Scientist: The target is an ArnR1-like winged helix-turn-helix domain-containing protein from Parachlamydia: MSRAKTKDERFMIAVYEEVQDDFDREVDRYEMGNRIGLQSRGVDAICNMLIQANFLKKRSPLTVSLTENGKNLVLRVLQE

The starting nanobody, numbered sequentially along its chain, is: EVQLVESGGGLVQAGGSLRLSCVASGIIIENNPLAWYRQPPGNERDWVATINGDSTVYADSVKGRFTVSRDNAKNTLYLQMNSLEPEDTATYYCWDFVNFIWGQGTLVTVSS

This is the structural model for those sequences.
Amino acid sequence: MSRAKTKDERFMIAVYEEVQDDFDREVDRYEMGNRIGLQSRGVDAICNMLIQANFLKKRSPLTVSLTENGKNLVLRVLQE
Amino acid sequence: EVQLVESGGGLVQAGGSLRLSCVASGIIIENNPLAWYRQPPGNERDWVATINGDSTVYADSVKGRFTVSRDNAKNTLYLQMNSLEPEDTATYYCWDFVNFIWGQGTLVTVSS
Repeated sequence: MSRAKTKDERFMIAVYEEVQDDFDREVDRYEMGNRIGLQSRGVDAICNMLIQANFLKKRSPLTVSLTENGKNLVLRVLQE
Repeated sequence: EVQLVESGGGLVQAGGSLRLSCVASGIIIENNPLAWYRQPPGNERDWVATINGDSTVYADSVKGRFTVSRDNAKNTLYLQMNSLEPEDTATYYCWDFVNFIWGQGTLVTVSS
């Protein structure tokens, strides 16, 4: 039985679902946060952490994209 | 064989300090992104702090009060918690982003 997902895991899943098969696509971080009910300060903290851990790449002040590590993280999370 | 074991939790009064430890065995954590999460009673598990190499990042609610660090010789992750508040009450878990493994958790209770 899978465990409840953390906010950062849910954020990553939202990004993964938005980009579909276009993994180089930029997405608006606050749009992704809104989908999972995160406030802007929560989005900033989570994105900063995910970028520092190399799961997301900062593309602009408002946008991020997946890294290969980020894609692999989501795939592992979804299998749990 | 592979495990993370948290310790150092307990009951502390508001304003107090605790240091949590997470000892890894069966894996080497030196170059892995590692994190602390916490799960308050009846709530979801929330991110607290991450360390990756020399980079650290903190949730806003703990910034300035908590410090994450690592002792590679002891294969151990630490969380120094100062100026504790009742809302810090939670079970604290360490997490290894490379090996996808949680520890068992250590309970921190902060009374006012």

Colleague: The structures and binding effects are all computed, not measured, so they may be mistaken.

Scientist: How would you characterise binding after the first step, N52H?

Colleague: It is predicted to be impaired. The binder's Asn52, in CDR2, hydrogen-bonds to the backbone of target Gln52. With histidine there, no reliable bound arrangement emerges. A backbone partner has little freedom to adjust, so the bulkier ring may be unable to reproduce that bond.

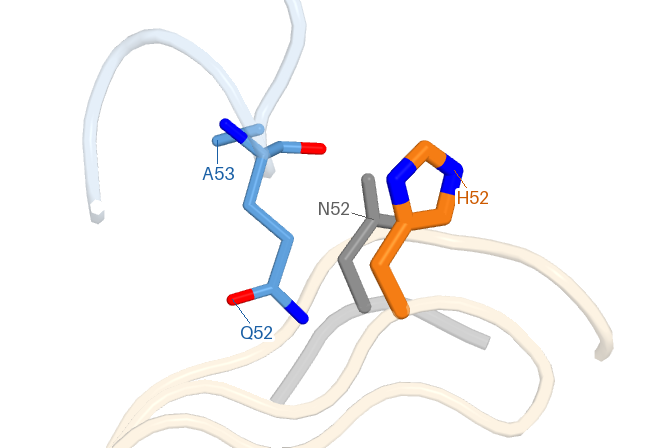
N52H beside target Gln52 and Ala53, with the old side chain gray, the new one orange and the target's residues blue. These views use one predicted model apiece and draw its polar contacts as dashes; the discussion ignores those that don't recur across predictions.

Scientist: Should S55Q be avoided?

Colleague: Yes, predicted binding drops. In the starting design, CDR2's Ser55 hydrogen-bonds to target Gln52. Glutamine can also form hydrogen bonds, but it may overshoot a partner that short serine just reaches. That is an inference, since the variant's placement is uncertain.

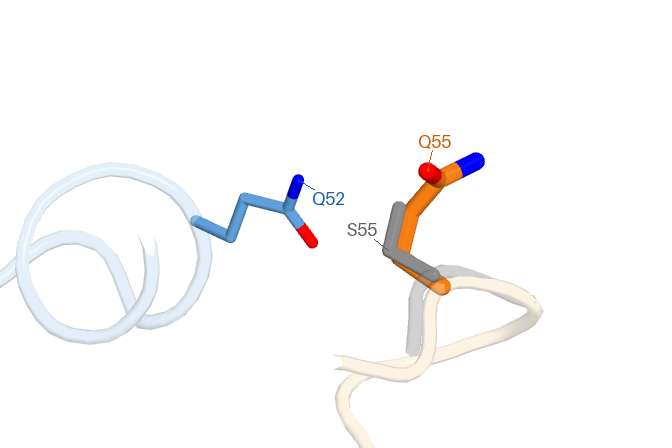
S55Q beside target Gln52.

Scientist: Can the N52R variant out-bind the current lead?

Colleague: No, it is expected to fall short of the starting design. Arginine replaces the compact amide that bonds to the target's Gln52 backbone, and no clear binding mode remains. Both histidine and arginine are larger than asparagine, which suggests that this position needs a small polar group.

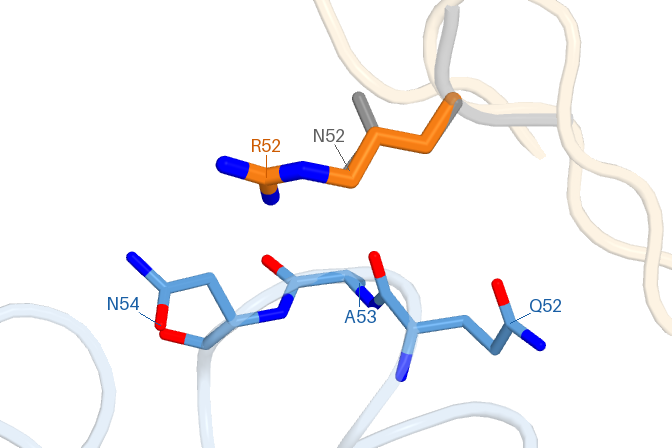
N52R, laid onto the earlier design's pose, with target Gln52, Ala53 and Asn54.

Scientist: Is F100Y a gain, a loss or neutral for binding?

Colleague: A predicted loss. Phe100 in CDR3 rests against target Leu73, Arg76, Val77 and Glu80. Tyrosine keeps the ring but adds a hydroxyl, which may be costly to bury near leucine and valine. The variant's own contacts cannot be assigned reliably.

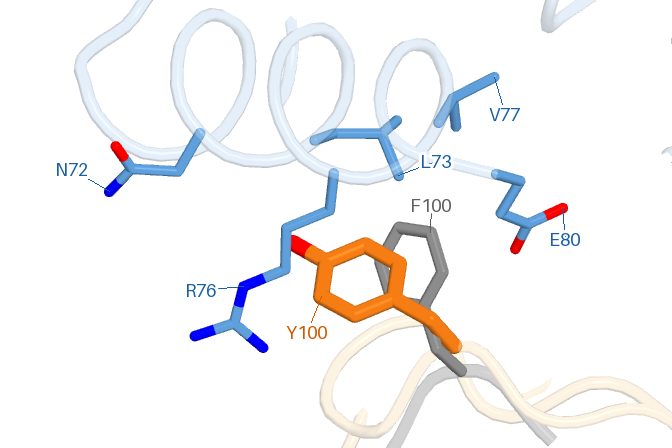
F100Y with target Asn72, Leu73, Arg76, Val77 and Glu80.

Scientist: Is binding diminished in the T50Y variant?

Colleague: Yes, according to the prediction. CDR2's Thr50 lies against target Met49, on a helix, whereas the tyrosine variant has no well-defined position on the target. A large ring probably crowds a spot where threonine fits.

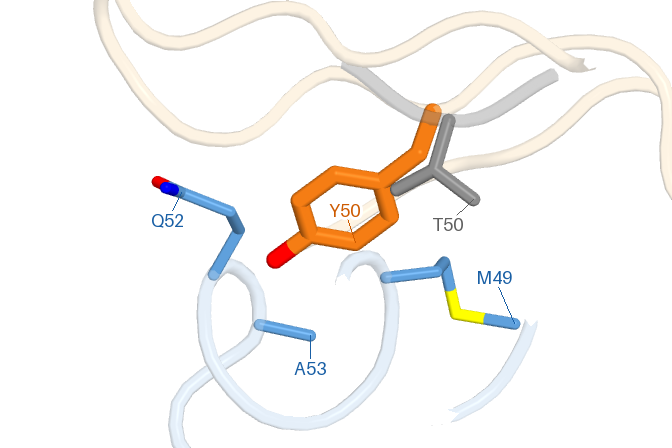
T50Y with target Met49, Gln52 and Ala53.

Scientist: What is the binding outcome of F100W?

Colleague: Modelled binding is impaired. Tryptophan offers more aromatic surface than the binder's Phe100, yet the fit around target Leu73 and Val77 gives way to an uncertain arrangement. Together with tyrosine, this suggests that being aromatic is not enough, and that the ring's size and shape matter.

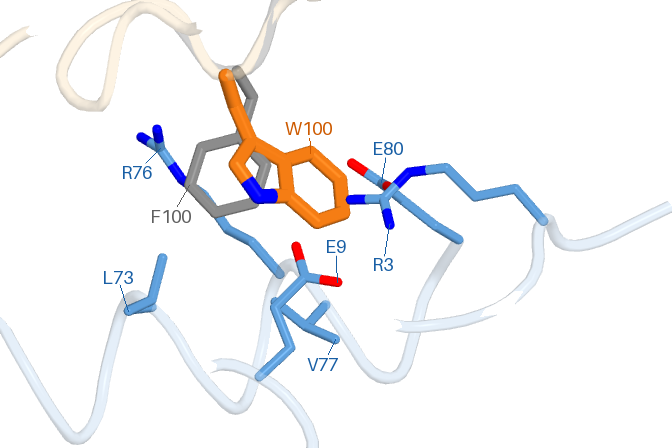
F100W, laid onto the earlier design's pose, with target residues including Leu73, Arg76, Val77 and Glu80.

Scientist: Is V98A an edit to avoid?

Colleague: Yes, binding is expected to drop. Val98 in CDR3 makes a backbone hydrogen bond to target Arg76. Alanine could make the same bond, so that contact does not explain the result, and the variant cannot be placed with confidence. Perhaps the smaller side chain leaves the loop less well supported.

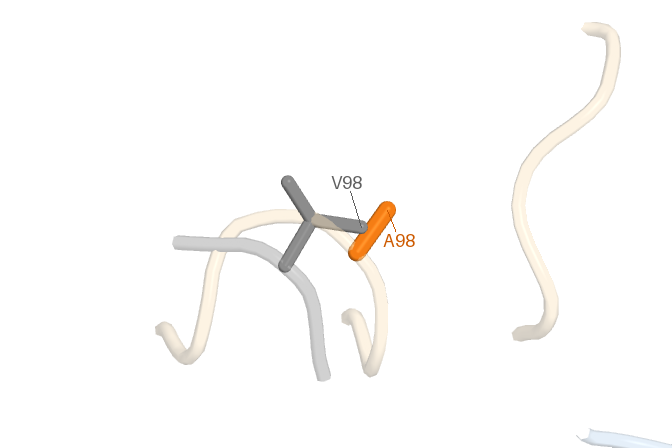
V98A, with no target residue close enough to be drawn.

Scientist: Can F100G bind better than the current lead?

Colleague: No, it falls short in the prediction. Glycine removes the entire side chain that covers target Leu73, Arg76, Val77 and Glu80, and no dependable complex emerges. Lost packing and a more flexible CDR3 could both contribute.

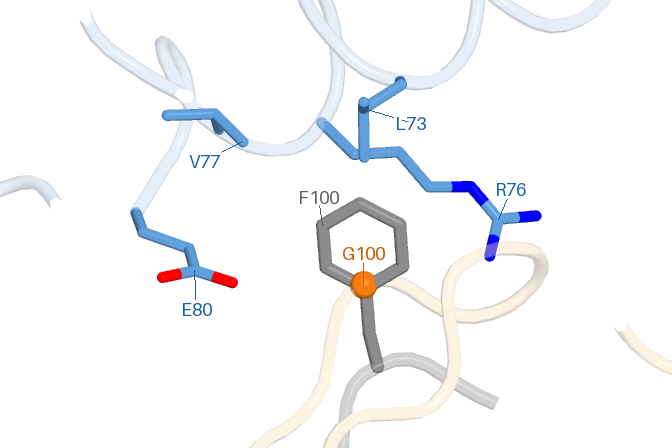
F100G with target Leu73, Arg76, Val77 and Glu80.

Scientist: How would you label F97L together with V98L: gain, loss or neutral?

Colleague: A loss in computed binding, so the starting design is still the current lead. In its CDR3, Phe97 touches target Phe55, while Val98 makes the backbone bond to target Arg76. Where the leucines would sit is unclear. Giving up contact between aromatic rings may hurt, but this step cannot separate the two edits.

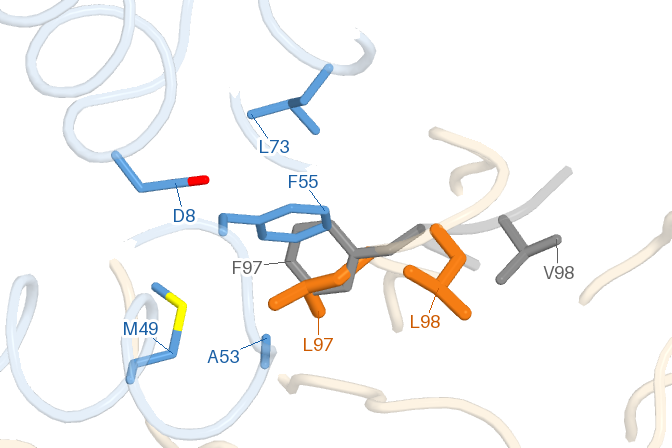
F97L and V98L with target Asp8, Met49, Ala53, Phe55 and Leu73.

Scientist: Does V98M diminish binding?

Colleague: No, predicted binding is greatly enhanced, and this variant becomes the current lead. Position 98 trades its backbone bond to target Arg76 for packing against target Phe55. The binder's Pro33 now reaches that ring too, and its Phe97 gains contact with target Leu73. Methionine is long, flexible and nonpolar, so it plausibly completes a hydrophobic cluster that valine and alanine are too short to join.

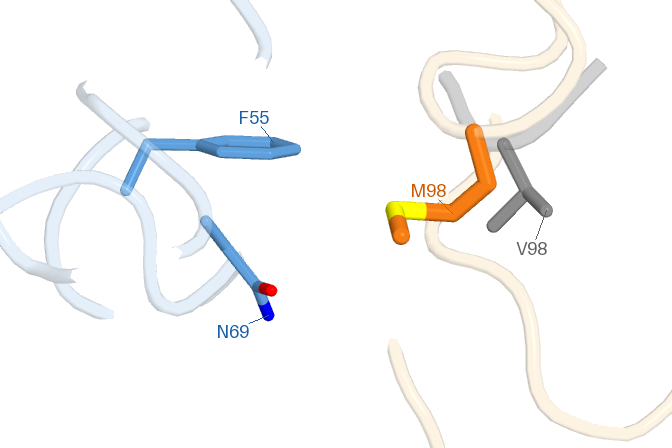
V98M with target Phe55 and Asn69.

Scientist: With Met98 in place, how would you characterise F100Y?

Colleague: Binding is predicted to be severely impaired. Tyr100 meets the same target residues as Phe100, namely Leu73, Arg76, Val77 and Glu80, so the contacts alone do not explain it. One possibility is that the hydroxyl sheds its water without finding a hydrogen-bond partner in return.

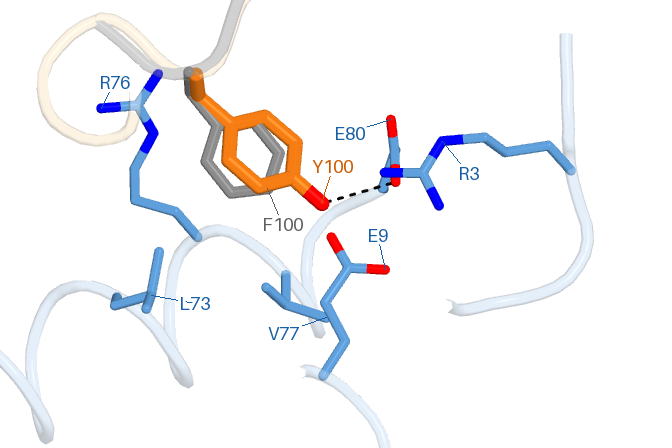
F100Y with target Arg3, Glu9, Leu73, Arg76, Val77 and Glu80.

Scientist: Should the pairing of F97I and M98Y be avoided?

Colleague: Yes, computed binding drops sharply. In the current lead, Phe97 nestles among target Met49, Phe55 and Leu73, and Met98 also leans on target Phe55. The variant has no convincing bound position. Swapping a flat ring for a branched chain, and a flexible chain for a bulky ring, may disrupt the cluster, though either edit could be responsible.

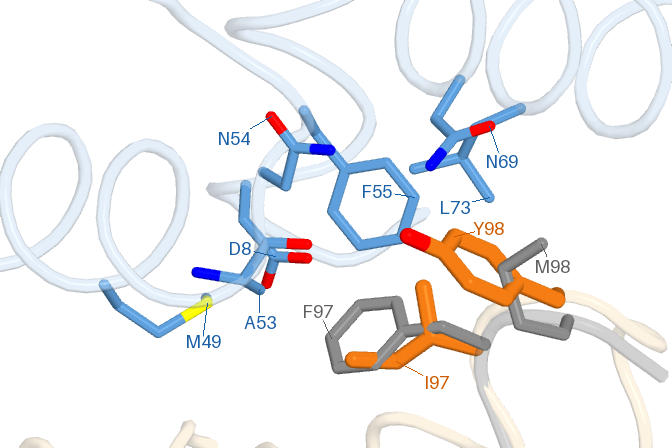
F97I and M98Y, laid onto the earlier design's pose, with target residues including Met49, Phe55 and Leu73.

Scientist: Can F97L alone out-bind the current lead?

Colleague: No, it is predicted to fall far short. The binder's Phe97 bridges target Met49, Phe55 and Leu73, and with leucine the whole arrangement becomes uncertain. This step isolates position 97. Leucine is hydrophobic too, so the reach and flat face of phenylalanine are probably what matter.

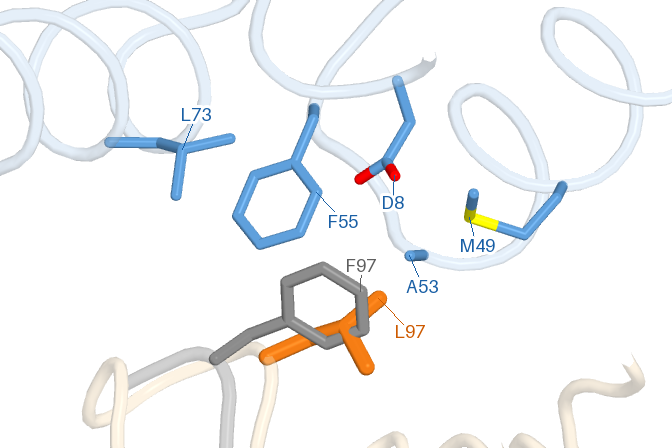
F97L with target Asp8, Met49, Ala53, Phe55 and Leu73.

Scientist: Gain, loss or neutral for V57F?

Colleague: A large predicted loss. Either side chain at this CDR2 position touches target Met49 and Gln52, but contacts change elsewhere. The binder's Pro33 parts from target Phe55, its Asn52 from target Ala53, and its Phe100 from target Val77, although its Asp46 gains packing against target Lys7. The larger ring may wedge the nanobody away from its hydrophobic contacts.

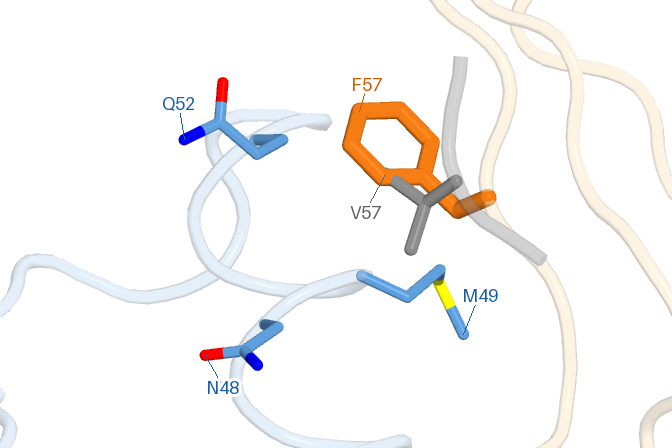
V57F with target Asn48, Met49 and Gln52.

Scientist: Is binding diminished with F100Q?

Colleague: Yes, it is expected to be greatly diminished. The binder loses the ring lying across target Leu73, Arg76, Val77 and Glu80, and the new contacts are unresolved. A flexible polar amide is probably a poor match for the nonpolar parts of those side chains.

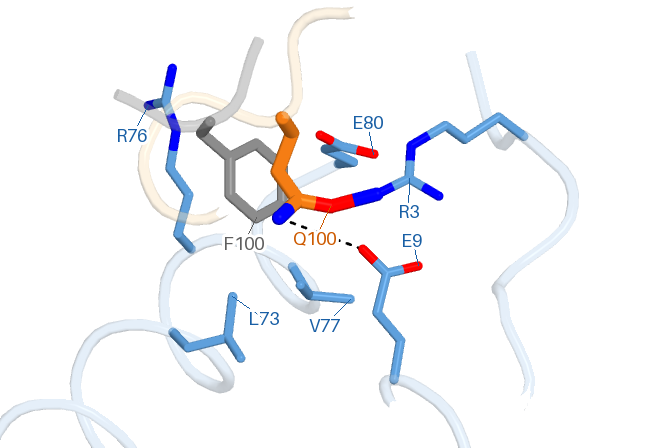
F100Q with target Arg3, Glu9, Leu73, Arg76, Val77 and Glu80.

Scientist: How does binding fare with F100R?

Colleague: It is strongly impaired in the prediction. Arg100 forms salt bridges with target Glu9 and Glu80 and still lies against Arg76 and Glu80. However, it loses phenylalanine's contacts with target Leu73 and Val77, and puts a positive charge near the positive Arg76. The binder's Phe97 also leaves target Leu73, and its Trp102 leaves target Arg3. The salt bridges apparently cannot repay the lost packing and the repulsion.

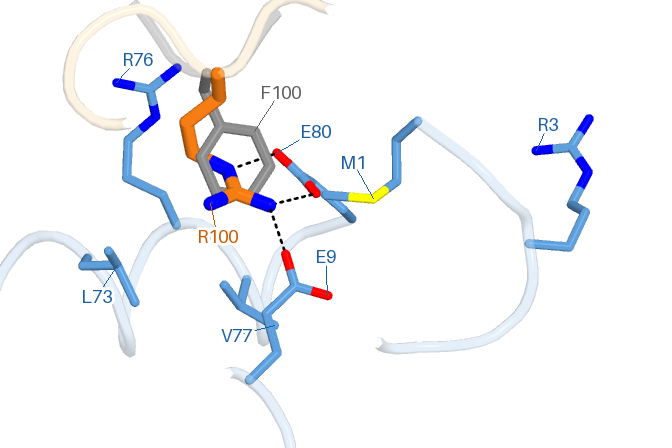
F100R with target residues including Glu9, Leu73, Arg76, Val77 and Glu80.

Scientist: Should P33V be avoided?

Colleague: No, it boosts predicted binding and joins Met98 in the current lead. In CDR1, Val33 touches target Ala53 and Phe55, just as proline does. Meanwhile the binder's Trp47 loses contact with target Ala45, and its Met98 with target Phe55, so the contacts do not explain the gain. Valine may fit this nonpolar patch more closely, or free the loop from proline's backbone constraint.

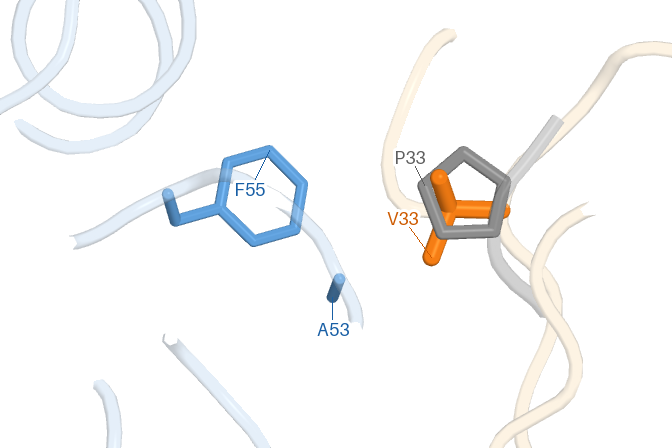
P33V with target Ala53 and Phe55.

Scientist: Can a variant with both T56L and W95H out-bind the current lead?

Colleague: Yes, it is predicted to, and both edits are kept. Position 56, in CDR2, has no lasting contact with the target as threonine or leucine. Trp95 in CDR3 only grazes target Arg3 and Glu9, and His95 makes no consistent contact. Elsewhere, the binder's Met98 returns to target Phe55, and its Asn99 gains a backbone hydrogen bond to target Arg76. The benefit may be indirect, through the way the loops settle, and neither edit can be credited alone.

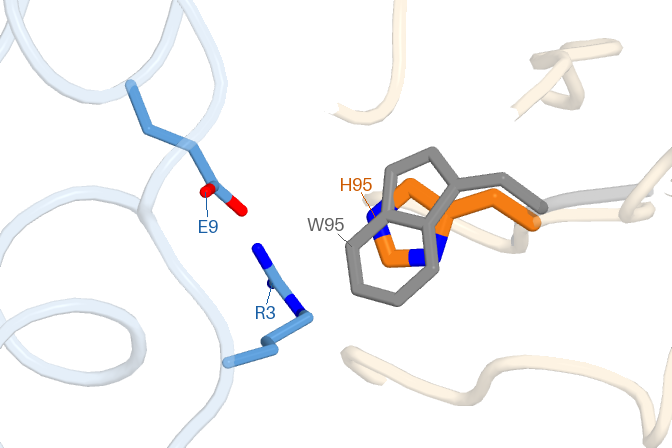
W95H with target Arg3 and Glu9.

Scientist: Where does that leave the design?

Colleague: The best overall carries P33V, T56L, W95H and V98M, and is predicted to bind far better than the start, with a confidently modelled interface. Its sequence is: EVQLVESGGGLVQAGGSLRLSCVASGIIIENNVLAWYRQPPGNERDWVATINGDSLVYADSVKGRFTVSRDNAKNTLYLQMNSLEPEDTATYYCHDFMNFIWGQGTLVTVSS

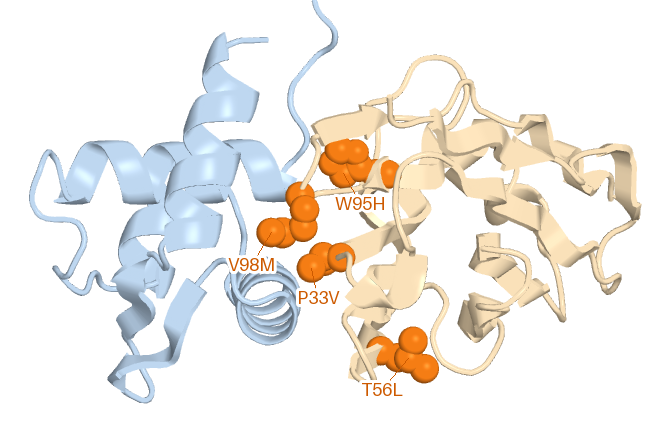
The whole final complex, with the target pale blue, the binder pale orange and the side chains that differ from the start as orange spheres.

Scientist: What does this target want from a binder?

Colleague: The predictions favor closely fitted nonpolar side chains over target Met49, Ala53, Phe55, Leu73 and Val77. On the binder, that means phenylalanine at 97, flexible methionine at 98 and compact valine at 33, all gathered around target Phe55. At binder position 100, phenylalanine is preferred to every larger, smaller, polar or charged replacement tried. The binder's Trp47, Thr50 and Val57 cover target Met49, while its short, polar Asn52 and Ser55 hydrogen-bond to target Gln52. Binder Leu56 and His95 are favored as a pair.

The framework adds polar contacts that no edit tests: its Tyr37 hydrogen-bonds to target Asp8, its Glu44 pairs with target Lys7 and Arg10, and its Asp46 with target Lys7.

In the binder, the predictions argue against aromatic bulk at 50 or 57, longer side chains at 52 or 55, alanine at 98, and giving up either CDR3 phenylalanine, even when the replacement brings new salt bridges.